Fitting a minibinder to a DNA polymerase III delta N-terminal domain

This site posed the problem of covering greasy side chains while also satisfying the polar groups around them. A methionine, phenylalanines and leucines lay beside an exposed strand edge, small hydroxyl side chains and a lysine-bearing loop. The target was a DNA polymerase III delta N-terminal domain-containing protein from Candidatus Woesebacteria, and the binder had 86 residues. All structures and changes in binding came from computation, not from experiment.

Target sequence: MHAFLFVGQNPEGTDEAIQTQIKKLGVAVMEFPLQKIEQVRSLDSFANLKLTKPTAIVVKDIDTATVSAQNAFLKNLEEPQENLYYLLTCRSKKAVLPTILSRCQTIEVKGSGFSDSKKILEFIKMPPEEKLAILDKIRNRDEAVAFSESFILSCHDLLHKTRDKHSLLAKYLKAGGLTLTRLKANGNVSLQLTNLVVNLS

Starting binder: SERARKLAEKEKNGEIIKFDALISMTREEAIEYIDELIAAIKELGEEDVQLNLEIFLQNGILSEEDAEELAERIEEAAEEAEEESQ

Predicted structure:
Amino acid sequence: MHAFLFVGQNPEGTDEAIQTQIKKLGVAVMEFPLQKIEQVRSLDSFANLKLTKPTAIVVKDIDTATVSAQNAFLKNLEEPQENLYYLLTCRSKKAVLPTILSRCQTIEVKGSGFSDSKKILEFIKMPPEEKLAILDKIRNRDEAVAFSESFILSCHDLLHKTRDKHSLLAKYLKAGGLTLTRLKANGNVSLQLTNLVVNLS
Amino acid sequence: SERARKLAEKEKNGEIIKFDALISMTREEAIEYIDELIAAIKELGEEDVQLNLEIFLQNGILSEEDAEELAERIEEAAEEAEEESQ
């Protein structure tokens, strides 16, 4: 099987899964957009190159592609060139054509916001506008809940590993907990994520 | 060009490159990008640099003449890198 579909609500989780698969396959990598049928031509042109080393084409969020774009892409999965792999992501399989699903090994990916407690410190230190830009990629309540849970876990882990800044980390845990509680109580997703950024200031 | 240099740094670091970023380059940017990759040919390998050159040729960003000239420079740099390793 040379085609993999990573299914996950959190783009950071599916991005991590892609990186893991790239290392496992030992491949060169190129990312292509596939939202509209016009973009298939560029992908087809690359796929027709004579590749001398194993290479992966990465297409993220294929569930956001039009039906015609997905249909045009399908021929690449039916008769793939030797040395070519496809690494696809989606947030929901429902918008992915069954013909694409049948040609991919589907891998379910649980959301993970922060894989390293040091990355939470980098996030916290960002200017508010950069934090908001990251959180704007969260598309629904399930993703917001997963992010908030990961934020809480990462702060908790860091609190156990360091003697420094305990009162600050406790403040951040409280902010994350409040956000998570309000999201689970059907609070407005965008408003609650914005409030989180404010409470981290 | 700052754009070409920044993208070349991503390639050198093994980061995933977006195809749209490559094909949006001007001729001058593409030449600079390839020159940056040539400078790092020990780490990248000749085949990876040649692949990037072929992308620019196939997508009309570089002429056949530009591509031939750069291909020669890639081959020369790869030979020099191999000699230094031995």

The first design put serine in place of Asp20, a residue in the binder's second helix that rested against the target's Pro33. The replacement was predicted to be strongly deleterious. No reliable binding arrangement emerged, and the proline contact alone did not explain so large a loss.

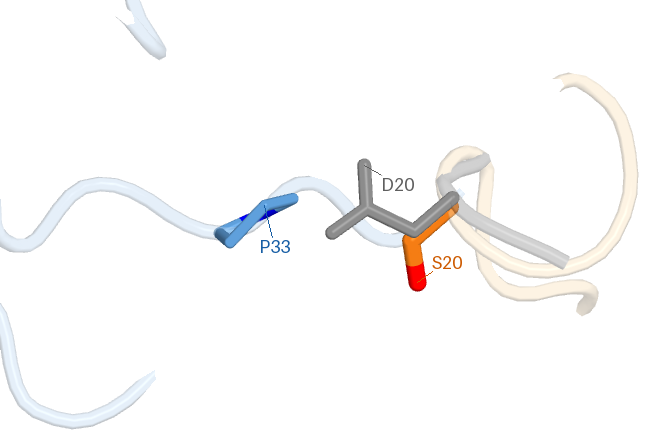
Serine in place of Asp20 near Pro33, with the old side chain gray, the new one orange and target residues blue. Only one of the repeated predictions is pictured each time, with dashes for its possible hydrogen bonds; only those that persist from model to model count as bonds in the text.

In the same helix, methionine went in place of Leu22, which lay against the target's Met30. The modelled interaction got much weaker, and the binder could no longer be placed with confidence. Methionine is also hydrophobic, so leucine's compact, branched shape may have mattered.

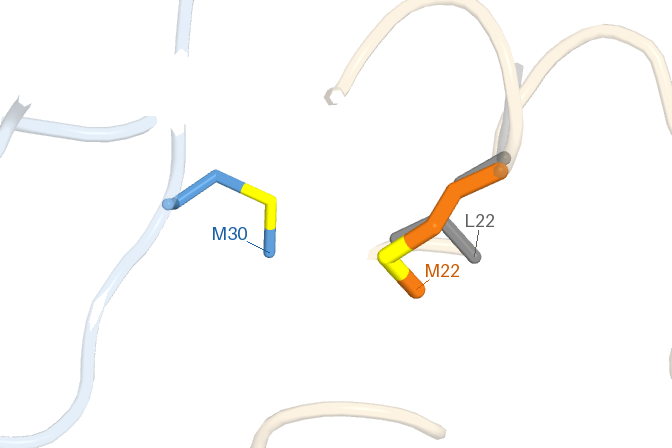
Methionine in place of Leu22, beside the target's Met30.

Tyrosine in place of Leu22 offered the target's Met30 an aromatic neighbour. This was a far poorer predicted binder, with no dependable pose. The ring may have been a poor fit for a space shaped around leucine.

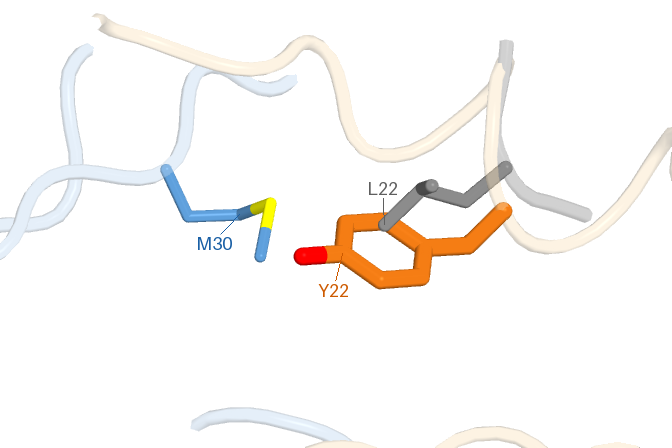
Tyrosine in place of Leu22, beside the target's Met30.

Next came aspartate in place of Glu47, which hydrogen-bonded to the target's Thr52 from the binder's fourth helix. The replacement was predicted to be neutral. The shorter acid only grazed Thr52, suggesting that the hydrogen bond had contributed little.

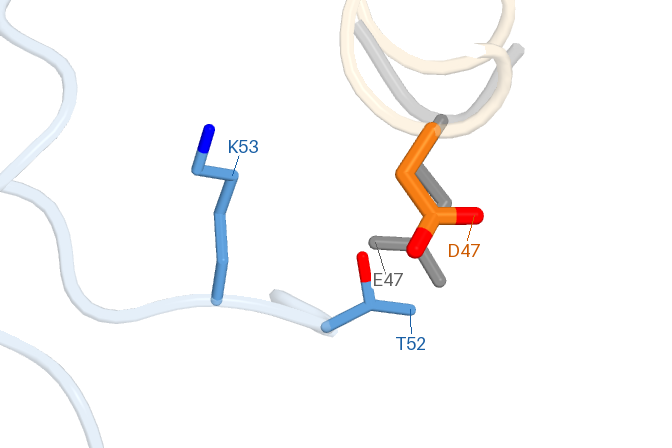
Aspartate in place of Glu47, with the target's Thr52 and Lys53.

Valine was tried in place of Phe19, in the second helix. The phenylalanine nestled against the target's Met30, Phe32, Ser42 and Phe46, and its backbone hydrogen-bonded to that of the target's Glu31. Predicted binding fell sharply, and no convincing complex formed. Valine was probably too small to span this largely hydrophobic patch.

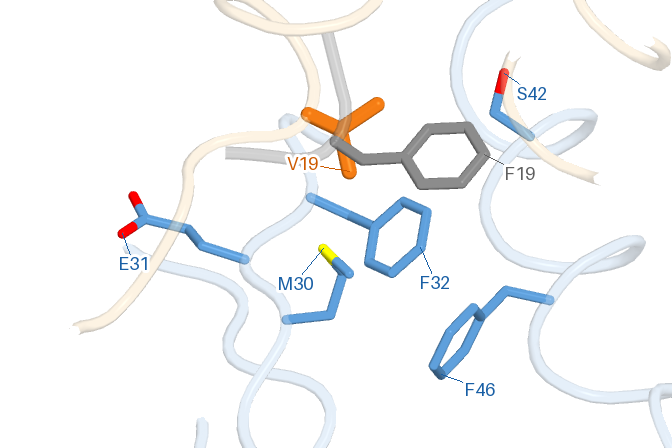
Valine in place of Phe19, among the target's Met30, Glu31, Phe32, Ser42 and Phe46.

Proline in place of Leu22 changed the contact with the target's Met30 once more. It was predicted to be highly deleterious and left the pose uncertain. Proline can disrupt a helix, but the methionine and tyrosine results pointed to a broader need for leucine's shape.

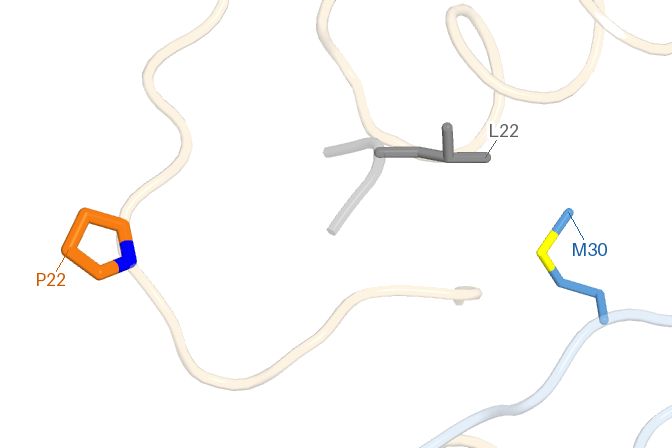
Proline in place of Leu22 near the target's Met30, with the variant superimposed on the earlier pose.

Aspartate then went in place of Glu54, a fourth-helix residue that leaned on the target's Leu49. The modelled interaction got stronger, and this became the best design so far. Asp54 made only glancing contact with Leu49. Withdrawing a charge from a greasy side chain may have helped, although no new contact accounted for the gain.

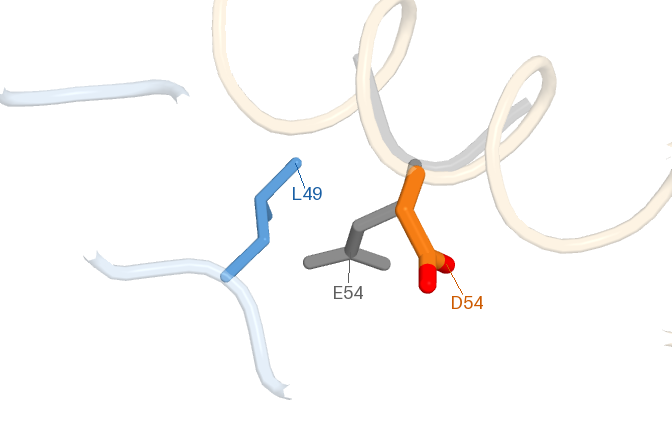
Aspartate in place of Glu54, beside the target's Leu49.

On that background, tyrosine in place of Phe19 added a hydroxyl to the ring lying on the target's Met30, Phe32, Ser42 and Phe46. This was a better predicted binder and was carried forward. Tyr19 kept those neighbours and the backbone bond to Glu31, while a hydrogen bond between the binder's Gln58 and the target's Ser45 disappeared. Taken with the valine result, this suggested a need for an aromatic ring, though the contacts left tyrosine's advantage unexplained.

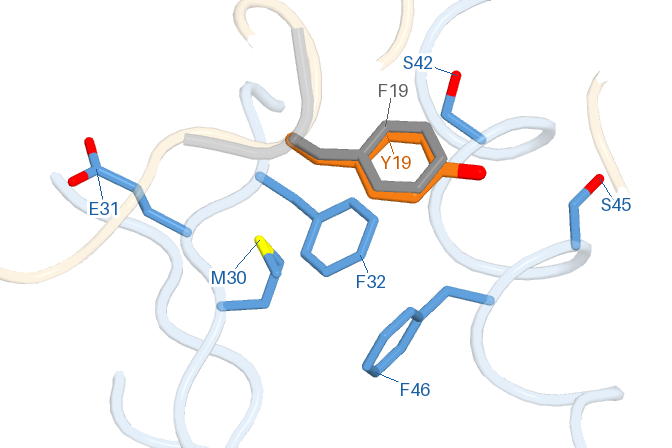
Tyrosine in place of Phe19, among the target's Met30, Glu31, Phe32, Ser42, Ser45 and Phe46.

Isoleucine in place of Asp20 set a hydrophobic residue where the acid had touched the target's Pro33. The modelled interaction became far weaker than in the best design so far, and no trustworthy pose remained. Since serine had fared similarly, the position seemed to need something particular to aspartate, perhaps its carboxylate.

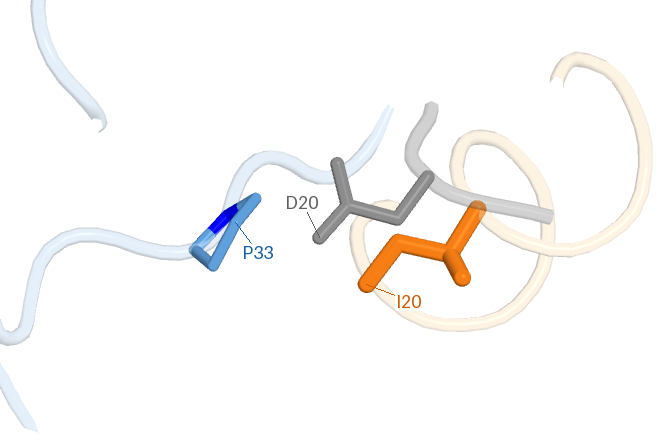
Isoleucine in place of Asp20 near the target's Pro33, with the variant superimposed on the earlier pose.

Glutamine was put in place of Glu47, which by now lay against the target's Lys53. Predicted binding stayed about the same. Gln47 touched both Thr52 and Lys53, so neither the charge nor, judging from aspartate, the full length seemed essential.

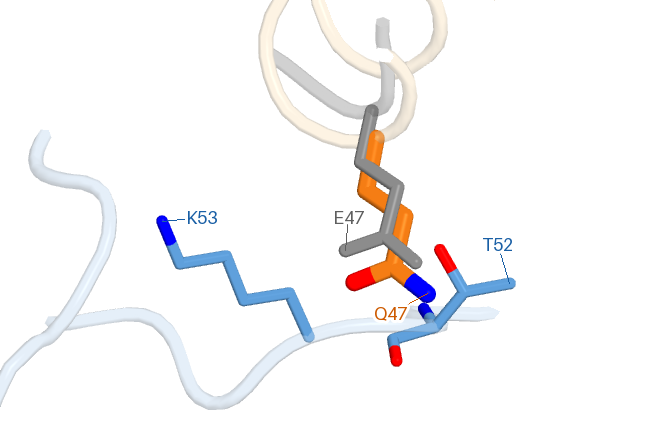
Glutamine in place of Glu47, with the target's Thr52 and Lys53.

Valine went in place of Ile17, a binder loop residue that contacted the target's Met30 and paired with Glu31 through a backbone hydrogen bond. The replacement was predicted to be deleterious. Both interactions survived, so the cost may have come from less complete coverage of Met30.

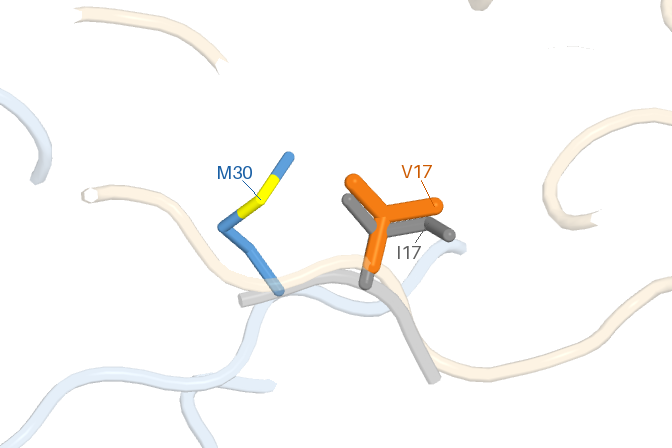
Valine in place of Ile17, beside the target's Met30.

Next door, methionine in place of Ile16 altered a side chain that sat on the target's Ile22, Val29 and Glu31. The result was a poorer predicted binder. The methionine kept Val29 but traded the others for the target's Ile18 and Val58. A flexible chain presumably fitted this surface less snugly than a branched one.

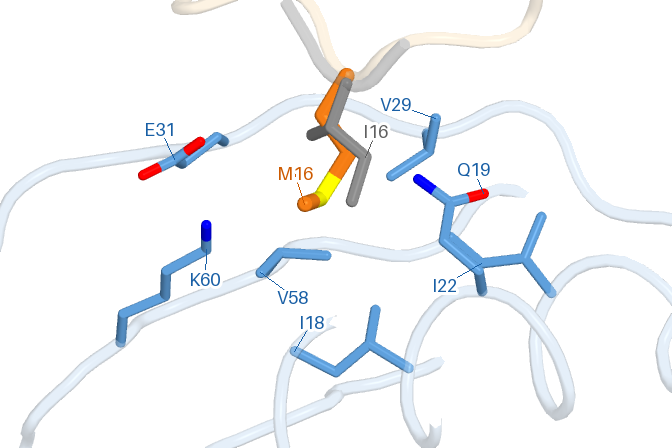
Methionine in place of Ile16, with the target's Ile18, Gln19, Ile22, Val29, Glu31, Val58 and Lys60.

Aspartate in place of Asn52 charged a fourth-helix residue that just brushed the target's Met30. The effect was predicted to be neutral. The contact remained marginal, probably too slight for the charge to matter.

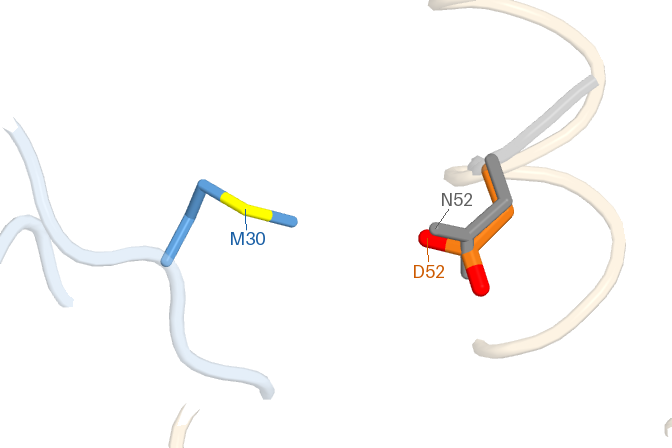
Aspartate in place of Asn52, near the target's Met30.

Leucine in place of Ile17 moved the branch point of a side chain resting on the target's Met30. The modelled interaction got weaker. The backbone bond to Glu31 held, but the Met30 contact was lost. As with valine, isoleucine's combination of length and branching appeared to fit better.

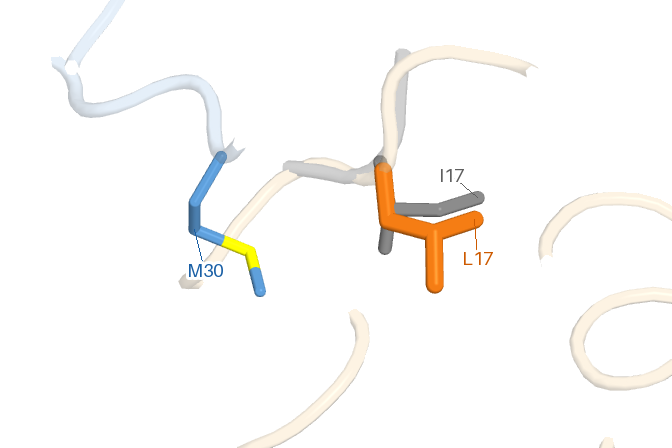
Leucine in place of Ile17, beside the target's Met30.

In the same loop, aspartate went in place of Glu15, which scarcely reached the target's Gln19. Predicted binding was essentially unchanged. Asp15 had no consistent partner on the target, as might be expected at the fringe of an interface.

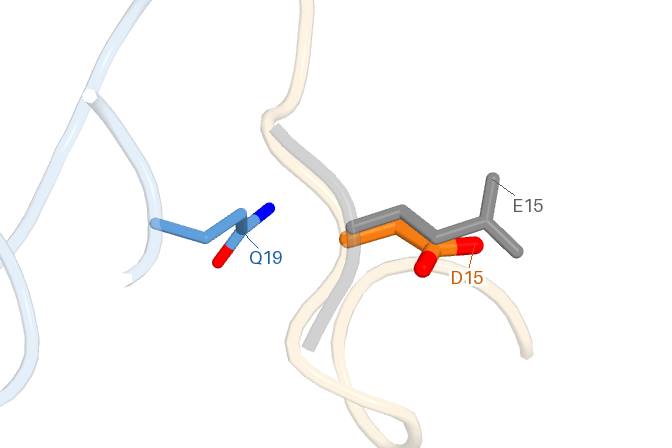
Aspartate in place of Glu15, near the target's Gln19.

Glycine was tried in place of Gln58, a fourth-helix residue that lay against the target's Ser45 and Leu49 and hydrogen-bonded to the Ser45 backbone. The replacement was predicted to be beneficial and was kept. Gly58 hardly met Leu49, and the binder shifted. Its Tyr19 reached the target's Leu49, its Asp20 hydrogen-bonded to Ser42, and its Gln50 met Lys53. Meanwhile, the binder's Ile16 left Ile22 and Val29, and its Ile17 left Met30. Removing the side chain plausibly made room for this new seating.

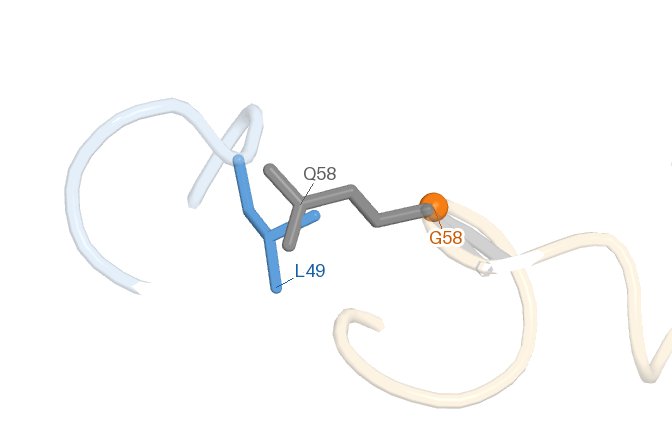
Glycine in place of Gln58 near the target's Leu49, with the old binder superimposed on the new pose.

That design was the best overall. It combined Tyr19, Asp54 and Gly58, had a confidently modelled interface, and was a far better predicted binder than the start.

Final binder: SERARKLAEKEKNGEIIKYDALISMTREEAIEYIDELIAAIKELGEEDVQLNLDIFLGNGILSEEDAEELAERIEEAAEEAEEESQ

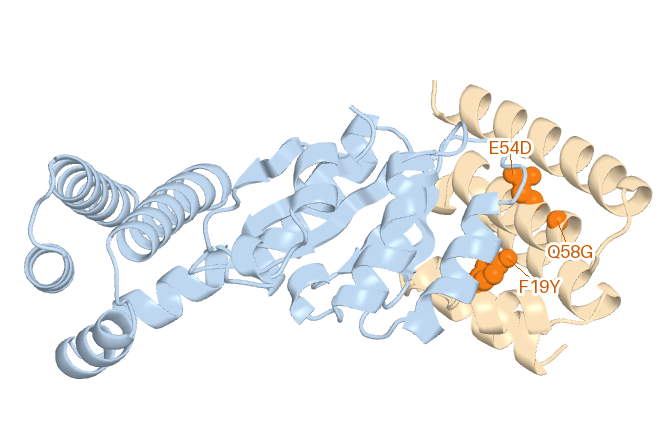
The final complex, with the target pale blue, the binder pale orange and side chains that differ from the start as orange spheres.

For this target, the predictions favored a hydrophobic centre with polar partners around it. The binder's position 19 needed an aromatic ring, preferably tyrosine, which ended up against the target's Phe32, Phe46 and Leu49. The binder's Leu51 covered the target's Ala28, Phe46 and Thr55, and its Ile55 covered Phe46 and Leu49, though neither was varied.

At the edges, the predictions favored short acids. The binder's Asp20 hydrogen-bonded to the target's Ser42, while its Asp54 touched the target's Leu51 and hydrogen-bonded to both the side chain and backbone of Thr52. The binder's Glu46 formed a salt bridge with the target's Lys53, with Glu47 and Gln50 alongside. Glycine was preferred to glutamine at binder position 58, and positions 15, 47 and 52 tolerated the conservative replacements tried.

The changes to avoid, by these predictions, were shrinking the ring at 19 to valine and giving up Asp20 or Leu22. Isoleucine was also preferred at 16 and 17, although those comparisons preceded the shift in pose. Even a similar hydrophobic side chain was predicted to be a poorer substitute at 16, 17 and 22, which suggested that shape mattered as well as greasiness.